Researcher: Let's set out the two chains first, each numbered sequentially along the sequence shown.
Target, a bacterial RNA 2',3'-cyclic phosphodiesterase: MRPLKEVRLFFALWPDQDVRNQVFENLKRVNLDLDQCRLVAASNIHLTLHFIGNTSIAEMKCMDVQARLVNADPFKLTLDYSGYFKKPKVLWFGCQAAPQQLFKLQRSLGQRIAQCAYEPESRPYSPHLTVARKVNRAPESTPFDPVHWAVNRFVLVESISISGEVRYEVVNSFPLPGD
Starting binder, a nanobody: QVQLQESGGGLVMTGGSLRLSCAVSGRTSSIDAIAWFRQAPGKEREFVSGMIEYIGKTYSADSVKDRFTISRDKTKNTVYLQMNSLKPEDTAVYYCAASTSGDYYRITDRSSYNYWGQGTQVTVSS

Structure prediction before any mutation:
Amino acid sequence: MRPLKEVRLFFALWPDQDVRNQVFENLKRVNLDLDQCRLVAASNIHLTLHFIGNTSIAEMKCMDVQARLVNADPFKLTLDYSGYFKKPKVLWFGCQAAPQQLFKLQRSLGQRIAQCAYEPESRPYSPHLTVARKVNRAPESTPFDPVHWAVNRFVLVESISISGEVRYEVVNSFPLPGD
Amino acid sequence: QVQLQESGGGLVMTGGSLRLSCAVSGRTSSIDAIAWFRQAPGKEREFVSGMIEYIGKTYSADSVKDRFTISRDKTKNTVYLQMNSLKPEDTAVYYCAASTSGDYYRITDRSSYNYWGQGTQVTVSS
Repeated sequence: MRPLKEVRLFFALWPDQDVRNQVFENLKRVNLDLDQCRLVAASNIHLTLHFIGNTSIAEMKCMDVQARLVNADPFKLTLDYSGYFKKPKVLWFGCQAAPQQLFKLQRSLGQRIAQCAYEPESRPYSPHLTVARKVNRAPESTPFDPVHWAVNRFVLVESISISGEVRYEVVNSFPLPGD
Repeated sequence: QVQLQESGGGLVMTGGSLRLSCAVSGRTSSIDAIAWFRQAPGKEREFVSGMIEYIGKTYSADSVKDRFTISRDKTKNTVYLQMNSLKPEDTAVYYCAASTSGDYYRITDRSSYNYWGQGTQVTVSS
């Protein structure tokens, strides 16, 4: 009948409600042209580790097995920077100096899932959490309260299109082991 | 599923006030934004005023921003539109709408809203 074989995937750090609330407290202080910009839906706030794109269910299972083999320690991520990409007109939150543990996690995951028909990006990893698009001018600088994020897991997320709507569903969660 | 039920419409004299209510039920935790739209006879449905739930910001169309105020009662799952200094050109069917869909949304776009009430008539007479 209709093939249900392709899924659209990415790996991410997925905030809990406390982390989301800290993000929202900072976003609320930004003076945005609300009639112009497009906000990221509250449930979709995330920090991408790897964008996979369209792939098969067989490859998703491969990636699931390989992601479970990632050996990385839990760490603290502090978002302390509000950035603006002028060309794509994107407002994002991130780190002035991201922790090495984040880069190690991202690289280790990439090495694991490269064994499944996925080719890791050659460009340097630039961690950021997008909060709005179509931001036509850089917002005025406002105080940024650090967002404290205890990273104890990462997730595999499916991007689902239904009737022109896009939803993100966490397919699986991968705890980071302690020492 | 989200369900929206408007109430509080009616006939009012120019310069008067009305408060519209939108009762929200169903999966209310999935709502990112709630807004009021209106449609006058022979016109397109237009944005009036909206609220972004998770950052607590509101936005109102220029034509109403000094006269209309959107607010929310968190305990009753009800959103209000307080309409003051009403004018004949405010005569329309007023719709409550909710956004629960998409990766991104813009508060003023009708297409950002996937749930709609049935509407309540507001008529402003001289």
What does the site look like?

Modeller: The structures and the outcomes here are all computed, none measured. In the starting model, the target offers a greasy patch, with F24 and L27 on a helix, L34 in a loop, and L39, V40, A41 and A42 along and just past a strand. Charge surrounds it: R38, R133 and K134 are positive, D35 and E165 negative. The binder's CDR2 covers the helix and loop, its long CDR3 runs along the strand, and D32 in CDR1 touches A41 and A42.

Researcher: The first variant is Y104→E, in the middle of CDR3. How does it do?

Modeller: It ranks far worse in the predictions, so the start remains the running best. Y104 lies against the target's R38, L39, V40 and R133. With E104 the model no longer places the binder with confidence, so there are no new contacts to read. Two arginines nearby ought to welcome an acid, so charge alone doesn't explain the result.

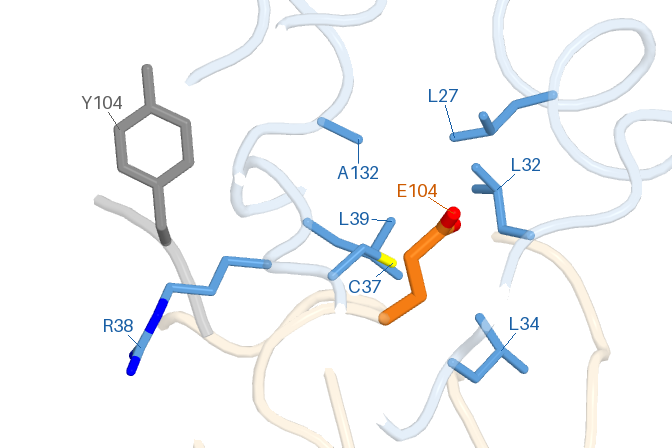
Y104→E laid onto the earlier design's pose, near R38 and L39; old side chain gray, new one orange, target residues blue. Throughout, dashed lines are the polar contacts of just the one model drawn; the text counts only contacts that most of the models share.

Researcher: Next is Y54→I in CDR2, which swaps an aromatic ring for a smaller greasy side chain. What happens?

Modeller: It scores about level with the running best, which stays as it is. Y54 packs on F24 and A42 and its side chain hydrogen-bonds to the backbone of V40. I54 keeps only the F24 contact. Probably a greasy side chain still suits F24 well enough to offset much of what is lost.

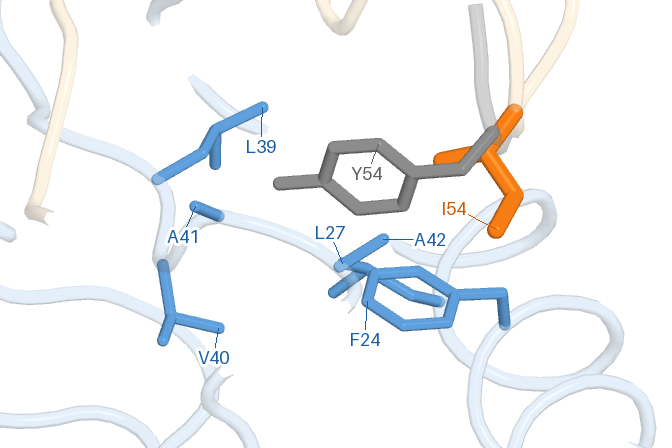
Y54→I beside F24, V40 and A42 of the target.

Researcher: Then three CDR3 changes come together: S101→N/I107→F/R110→E. Does the set help?

Modeller: No, it is a poorer predicted binder, and the running best stands. S101 hydrogen-bonds to the target's E165, while N101 only grazes that area. F107 still packs on L34, as I107 does, and position 110 has no steady contact either way. Nearby, the binder's R106 lets go of D35 and sits close to K134, which is also positive. The three changes can't be separated, so none takes the blame alone.

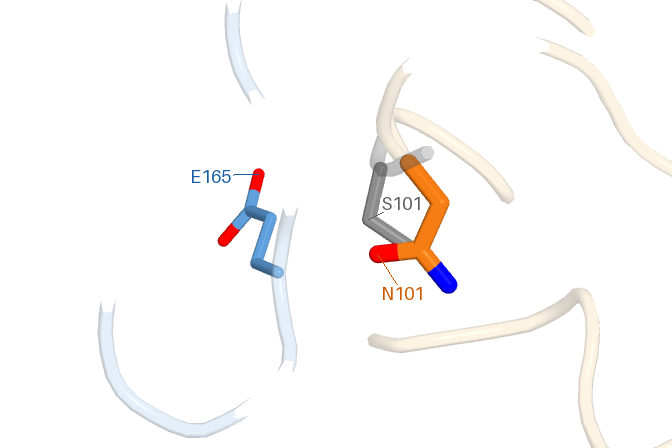
S101→N, from the triple variant, beside E165 of the target.

Researcher: I55→Y puts a larger, aromatic side chain in CDR2. Is the extra reach useful?

Modeller: It is expected to hurt badly, so it isn't kept. I55 nestles against F24, L27 and K28. Y55 actually gains contacts, with L34, L39 and the backbones of V30 and L32, but gives up F24. Its neighbours lose out too: D32 no longer packs on A41, nor K57 on K28 and L34. The likely reason is size, with the bulkier ring disturbing a fit that isoleucine allows.

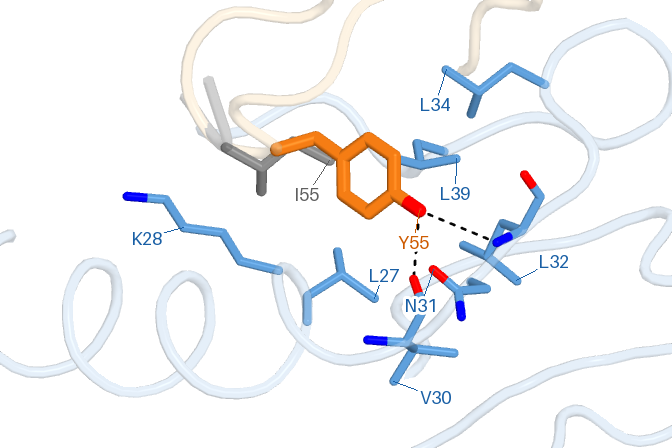
I55→Y among L27, K28, L34 and L39 of the target.

Researcher: S112→D sits near the end of CDR3, where the serine has no steady contact with the target. What does an acid do there?

Modeller: It ranks better and becomes the running best. D112 forms a salt bridge with the target's R38, which D109 already engages. Some contacts made by S101 and D103 disappear, but pairing a negative side chain with a positive one plausibly outweighs them.

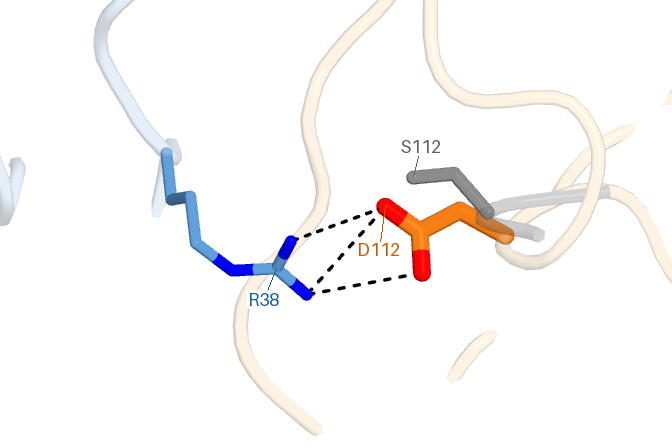
S112→D facing R38 of the target.

Researcher: With D112 in place, D103→S trims a charged side chain in CDR3. Does the position need that charge?

Modeller: Apparently not: the variant is predicted to bind about as well, and the running best is unchanged. D103 pairs backbone to backbone with A41 and V166 and packs on V166. S103 keeps the A41 pairing and the packing. Much of this residue's contact comes through its backbone, which may be why the smaller side chain is tolerated.

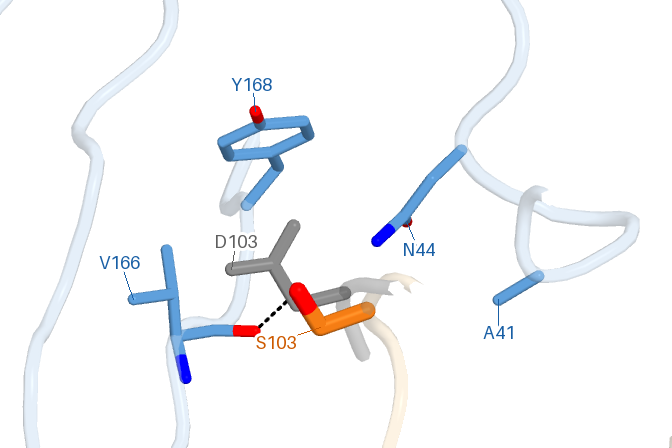
D103→S near A41 and V166 of the target.

Researcher: Y105→D is a sharper switch, from an aromatic ring to an acid at the CDR3 residue lying on L39 and A41. What is the result?

Modeller: It is predicted to destabilize the complex severely, and it is dropped. Y105 packs on both of those target residues and pairs with L39 through its backbone. With D105 the binder has no reliable placement. A small, charged side chain is a poor substitute for a ring on a greasy surface, which probably accounts for much of the loss.

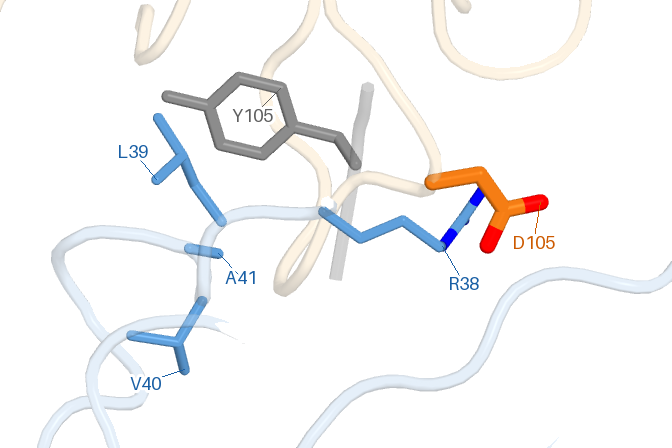
Y105→D laid onto the earlier design's pose, near L39 and A41 of the target.

Researcher: At the same position, Y105→F keeps the ring and removes only the hydroxyl. Does that matter?

Modeller: Yes, it scores above the running best and replaces it. F105 keeps every contact Y105 has: the backbone pairing with L39 and the packing on L39 and A41. The hydroxyl shows no hydrogen bond to the target, so a fully nonpolar ring may simply suit this surface better. D103 also regains a hydrogen bond to Y168.

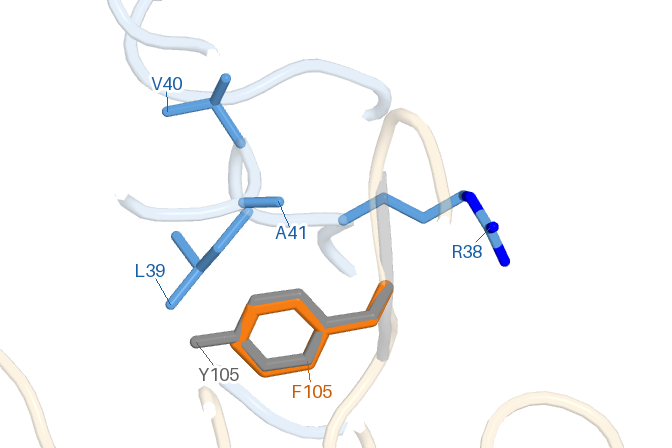
Y105→F against L39 and A41 of the target.

Researcher: Now Y104→D/T108→I/D112→P, all in CDR3. Where does this trio land?

Modeller: Level with the running best, so nothing is carried forward. D104 gives up most of the tyrosine's packing but forms a salt bridge with R133. I108 stays on D35, as T108 does. P112 loses the salt bridge with R38. One bridge gained and one lost may roughly cancel, though the combined variant can't prove it.

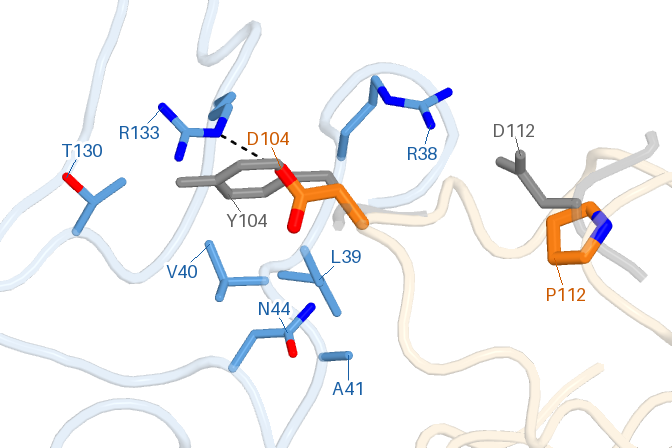
Y104→D and D112→P near R38 and R133 of the target.

Researcher: Back in CDR2, Y54→E puts an acid where isoleucine has already been tried. How does it compare?

Modeller: It is a far poorer predicted binder, and the running best holds. E54 still touches F24 and A42 but loses the tyrosine's hydrogen bond to the backbone of V40. I54 loses that bond too without dropping in rank, so the likelier problem is a negative charge against a greasy surface.

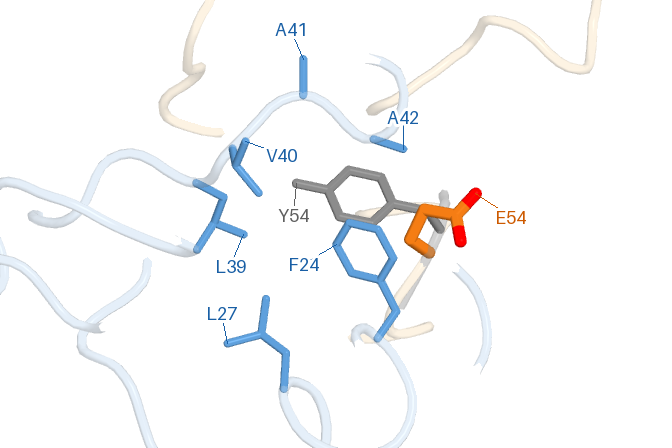
Y54→E beside F24, V40 and A42 of the target.

Researcher: Y59→Q, also in CDR2, trades a ring for a polar, uncharged side chain. Is that enough?

Modeller: It ranks worse, so Y59 stays. The tyrosine packs on L34 and D35 and hydrogen-bonds to D35, whereas Q59 keeps only L34. K57 also loses its packing on L34. Glutamine has no ring to spread over the loop, and that may be part of the cost.

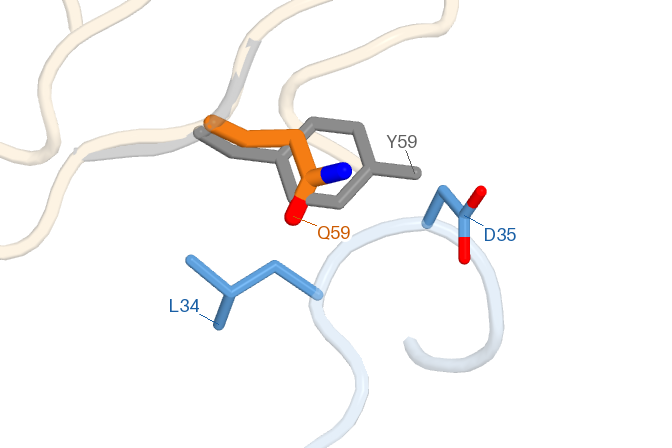
Y59→Q beside L34 and D35 of the target.

Researcher: I34→V/I52→V/Y104→E brings back the glutamate from the first variant, now alongside D112, F105 and two slimmer side chains. Does the setting change its fate?

Modeller: It does: this variant is predicted to stabilize the complex and becomes the running best. E104 forms salt bridges with both R38 and R133, in exchange for the tyrosine's wider packing. V52, in CDR2, keeps L39 but loses L34, and position 34, in CDR1, has no steady contact before or after. The new charge pairing is a plausible source of the gain, but the changes came together, so the credit can't be assigned.

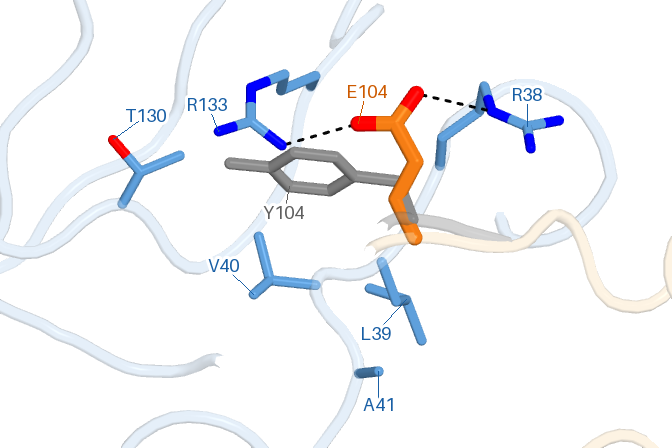
Y104→E, from the triple variant, between R38 and R133 of the target.

Researcher: S101→D adds another acid to CDR3, this time near E165. What does that do?

Modeller: It is expected to hurt a great deal, and it is rejected. S101 has no steady contact in the running best, while D101 sits close to E165, another negative charge. Repulsion between them is the natural suspect. R106 also loses its hydrogen bond to the backbone of Q36.

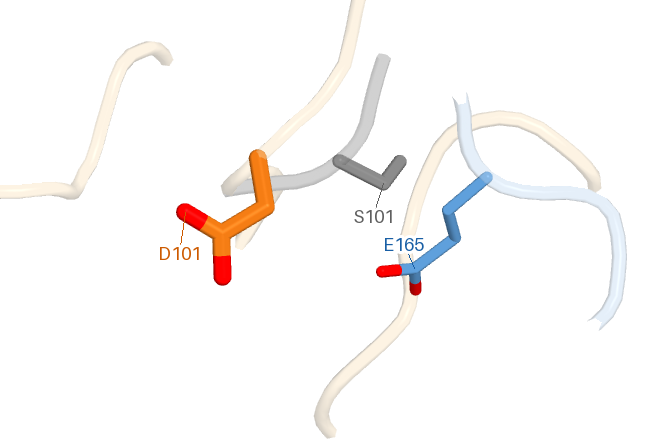
S101→D facing E165 of the target.

Researcher: D103→V makes the residue greasy where serine has already been tried. Any difference?

Modeller: None to speak of; it scores about the same, and D103 stays. V103 loses the side-chain hydrogen bond to Y168, but adds a backbone pairing with V166 and packs on R167 as well as V166 and Y168. Those shifts may balance out.

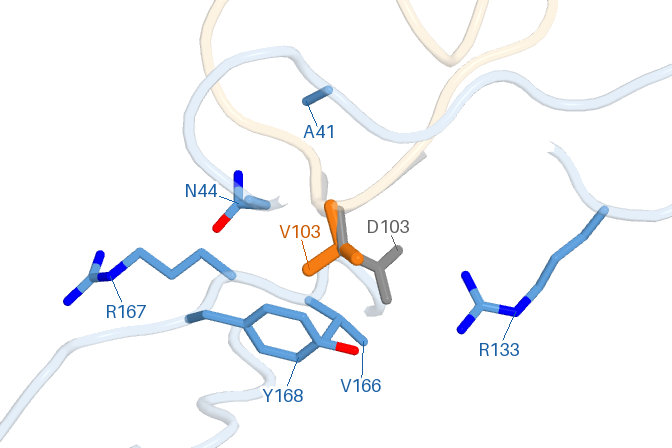
D103→V near A41, V166 and Y168 of the target.

Researcher: And D103→E, which keeps the charge but lengthens the side chain?

Modeller: This too ranks about even, leaving the running best in place. E103 keeps the contacts with A41, V166 and Y168 and adds a salt bridge with R133. E104 already engages that arginine, so a second acid may add little.

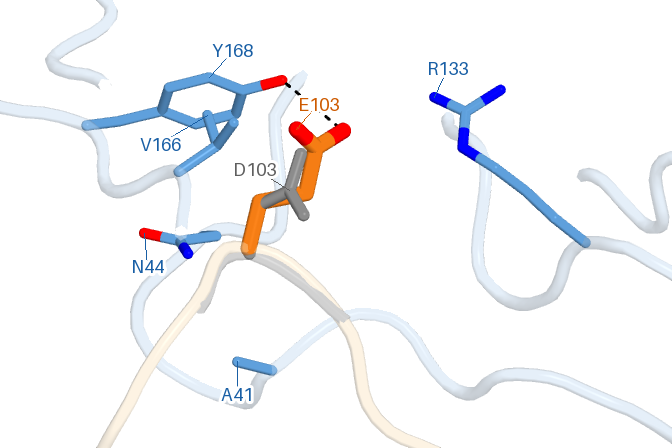
D103→E near R133, V166 and Y168 of the target.

Researcher: Which design finishes on top, and how does it differ from the start?

Modeller: The I34→V/I52→V/Y104→E variant, which also carries S112→D and Y105→F. It is predicted to be a far better binder than the start, with a confidently modelled interface.
Final binder: QVQLQESGGGLVMTGGSLRLSCAVSGRTSSIDAVAWFRQAPGKEREFVSGMVEYIGKTYSADSVKDRFTISRDKTKNTVYLQMNSLKPEDTAVYYCAASTSGDEFRITDRSDYNYWGQGTQVTVSS

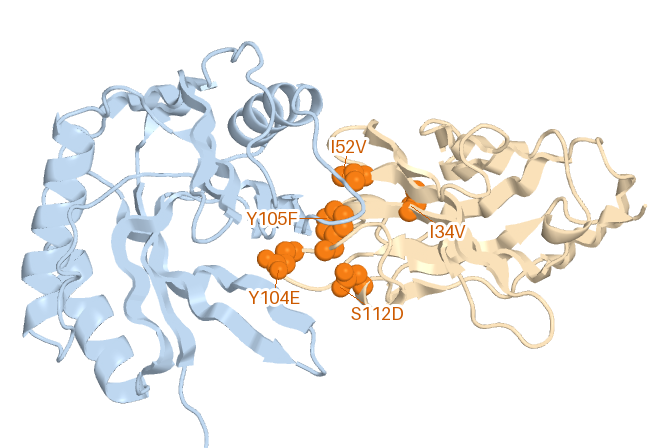
The whole final complex, target pale blue and binder pale orange, with the side chains that differ from the start as orange spheres.

Researcher: So what does this target want from a binder?

Modeller: The predictions favor a greasy, well-fitted CDR2 and a CDR3 that brings acids to the arginines. At 54, a tyrosine or isoleucine suits F24, and an acid doesn't. At 55, isoleucine fits where tyrosine seems too large. At 59, tyrosine serves L34 and D35 better than glutamine. At 105, the ring matters against L39 and A41, with phenylalanine preferred to tyrosine and aspartate to be avoided.

For charge, D112 is the clearest gain, meeting R38 alongside D109. An acid at 104 can reach R133, and glutamate there can reach R38 too, but its value depends on the setting: it fails alone in the start and appears in the best design only with other changes. Near E165, keep position 101 free of negative charge. Position 103 is forgiving, since serine, valine and glutamate all rank about level with aspartate, so it is a poor place to look for large gains. Whether any of these designs truly binds remains to be tested.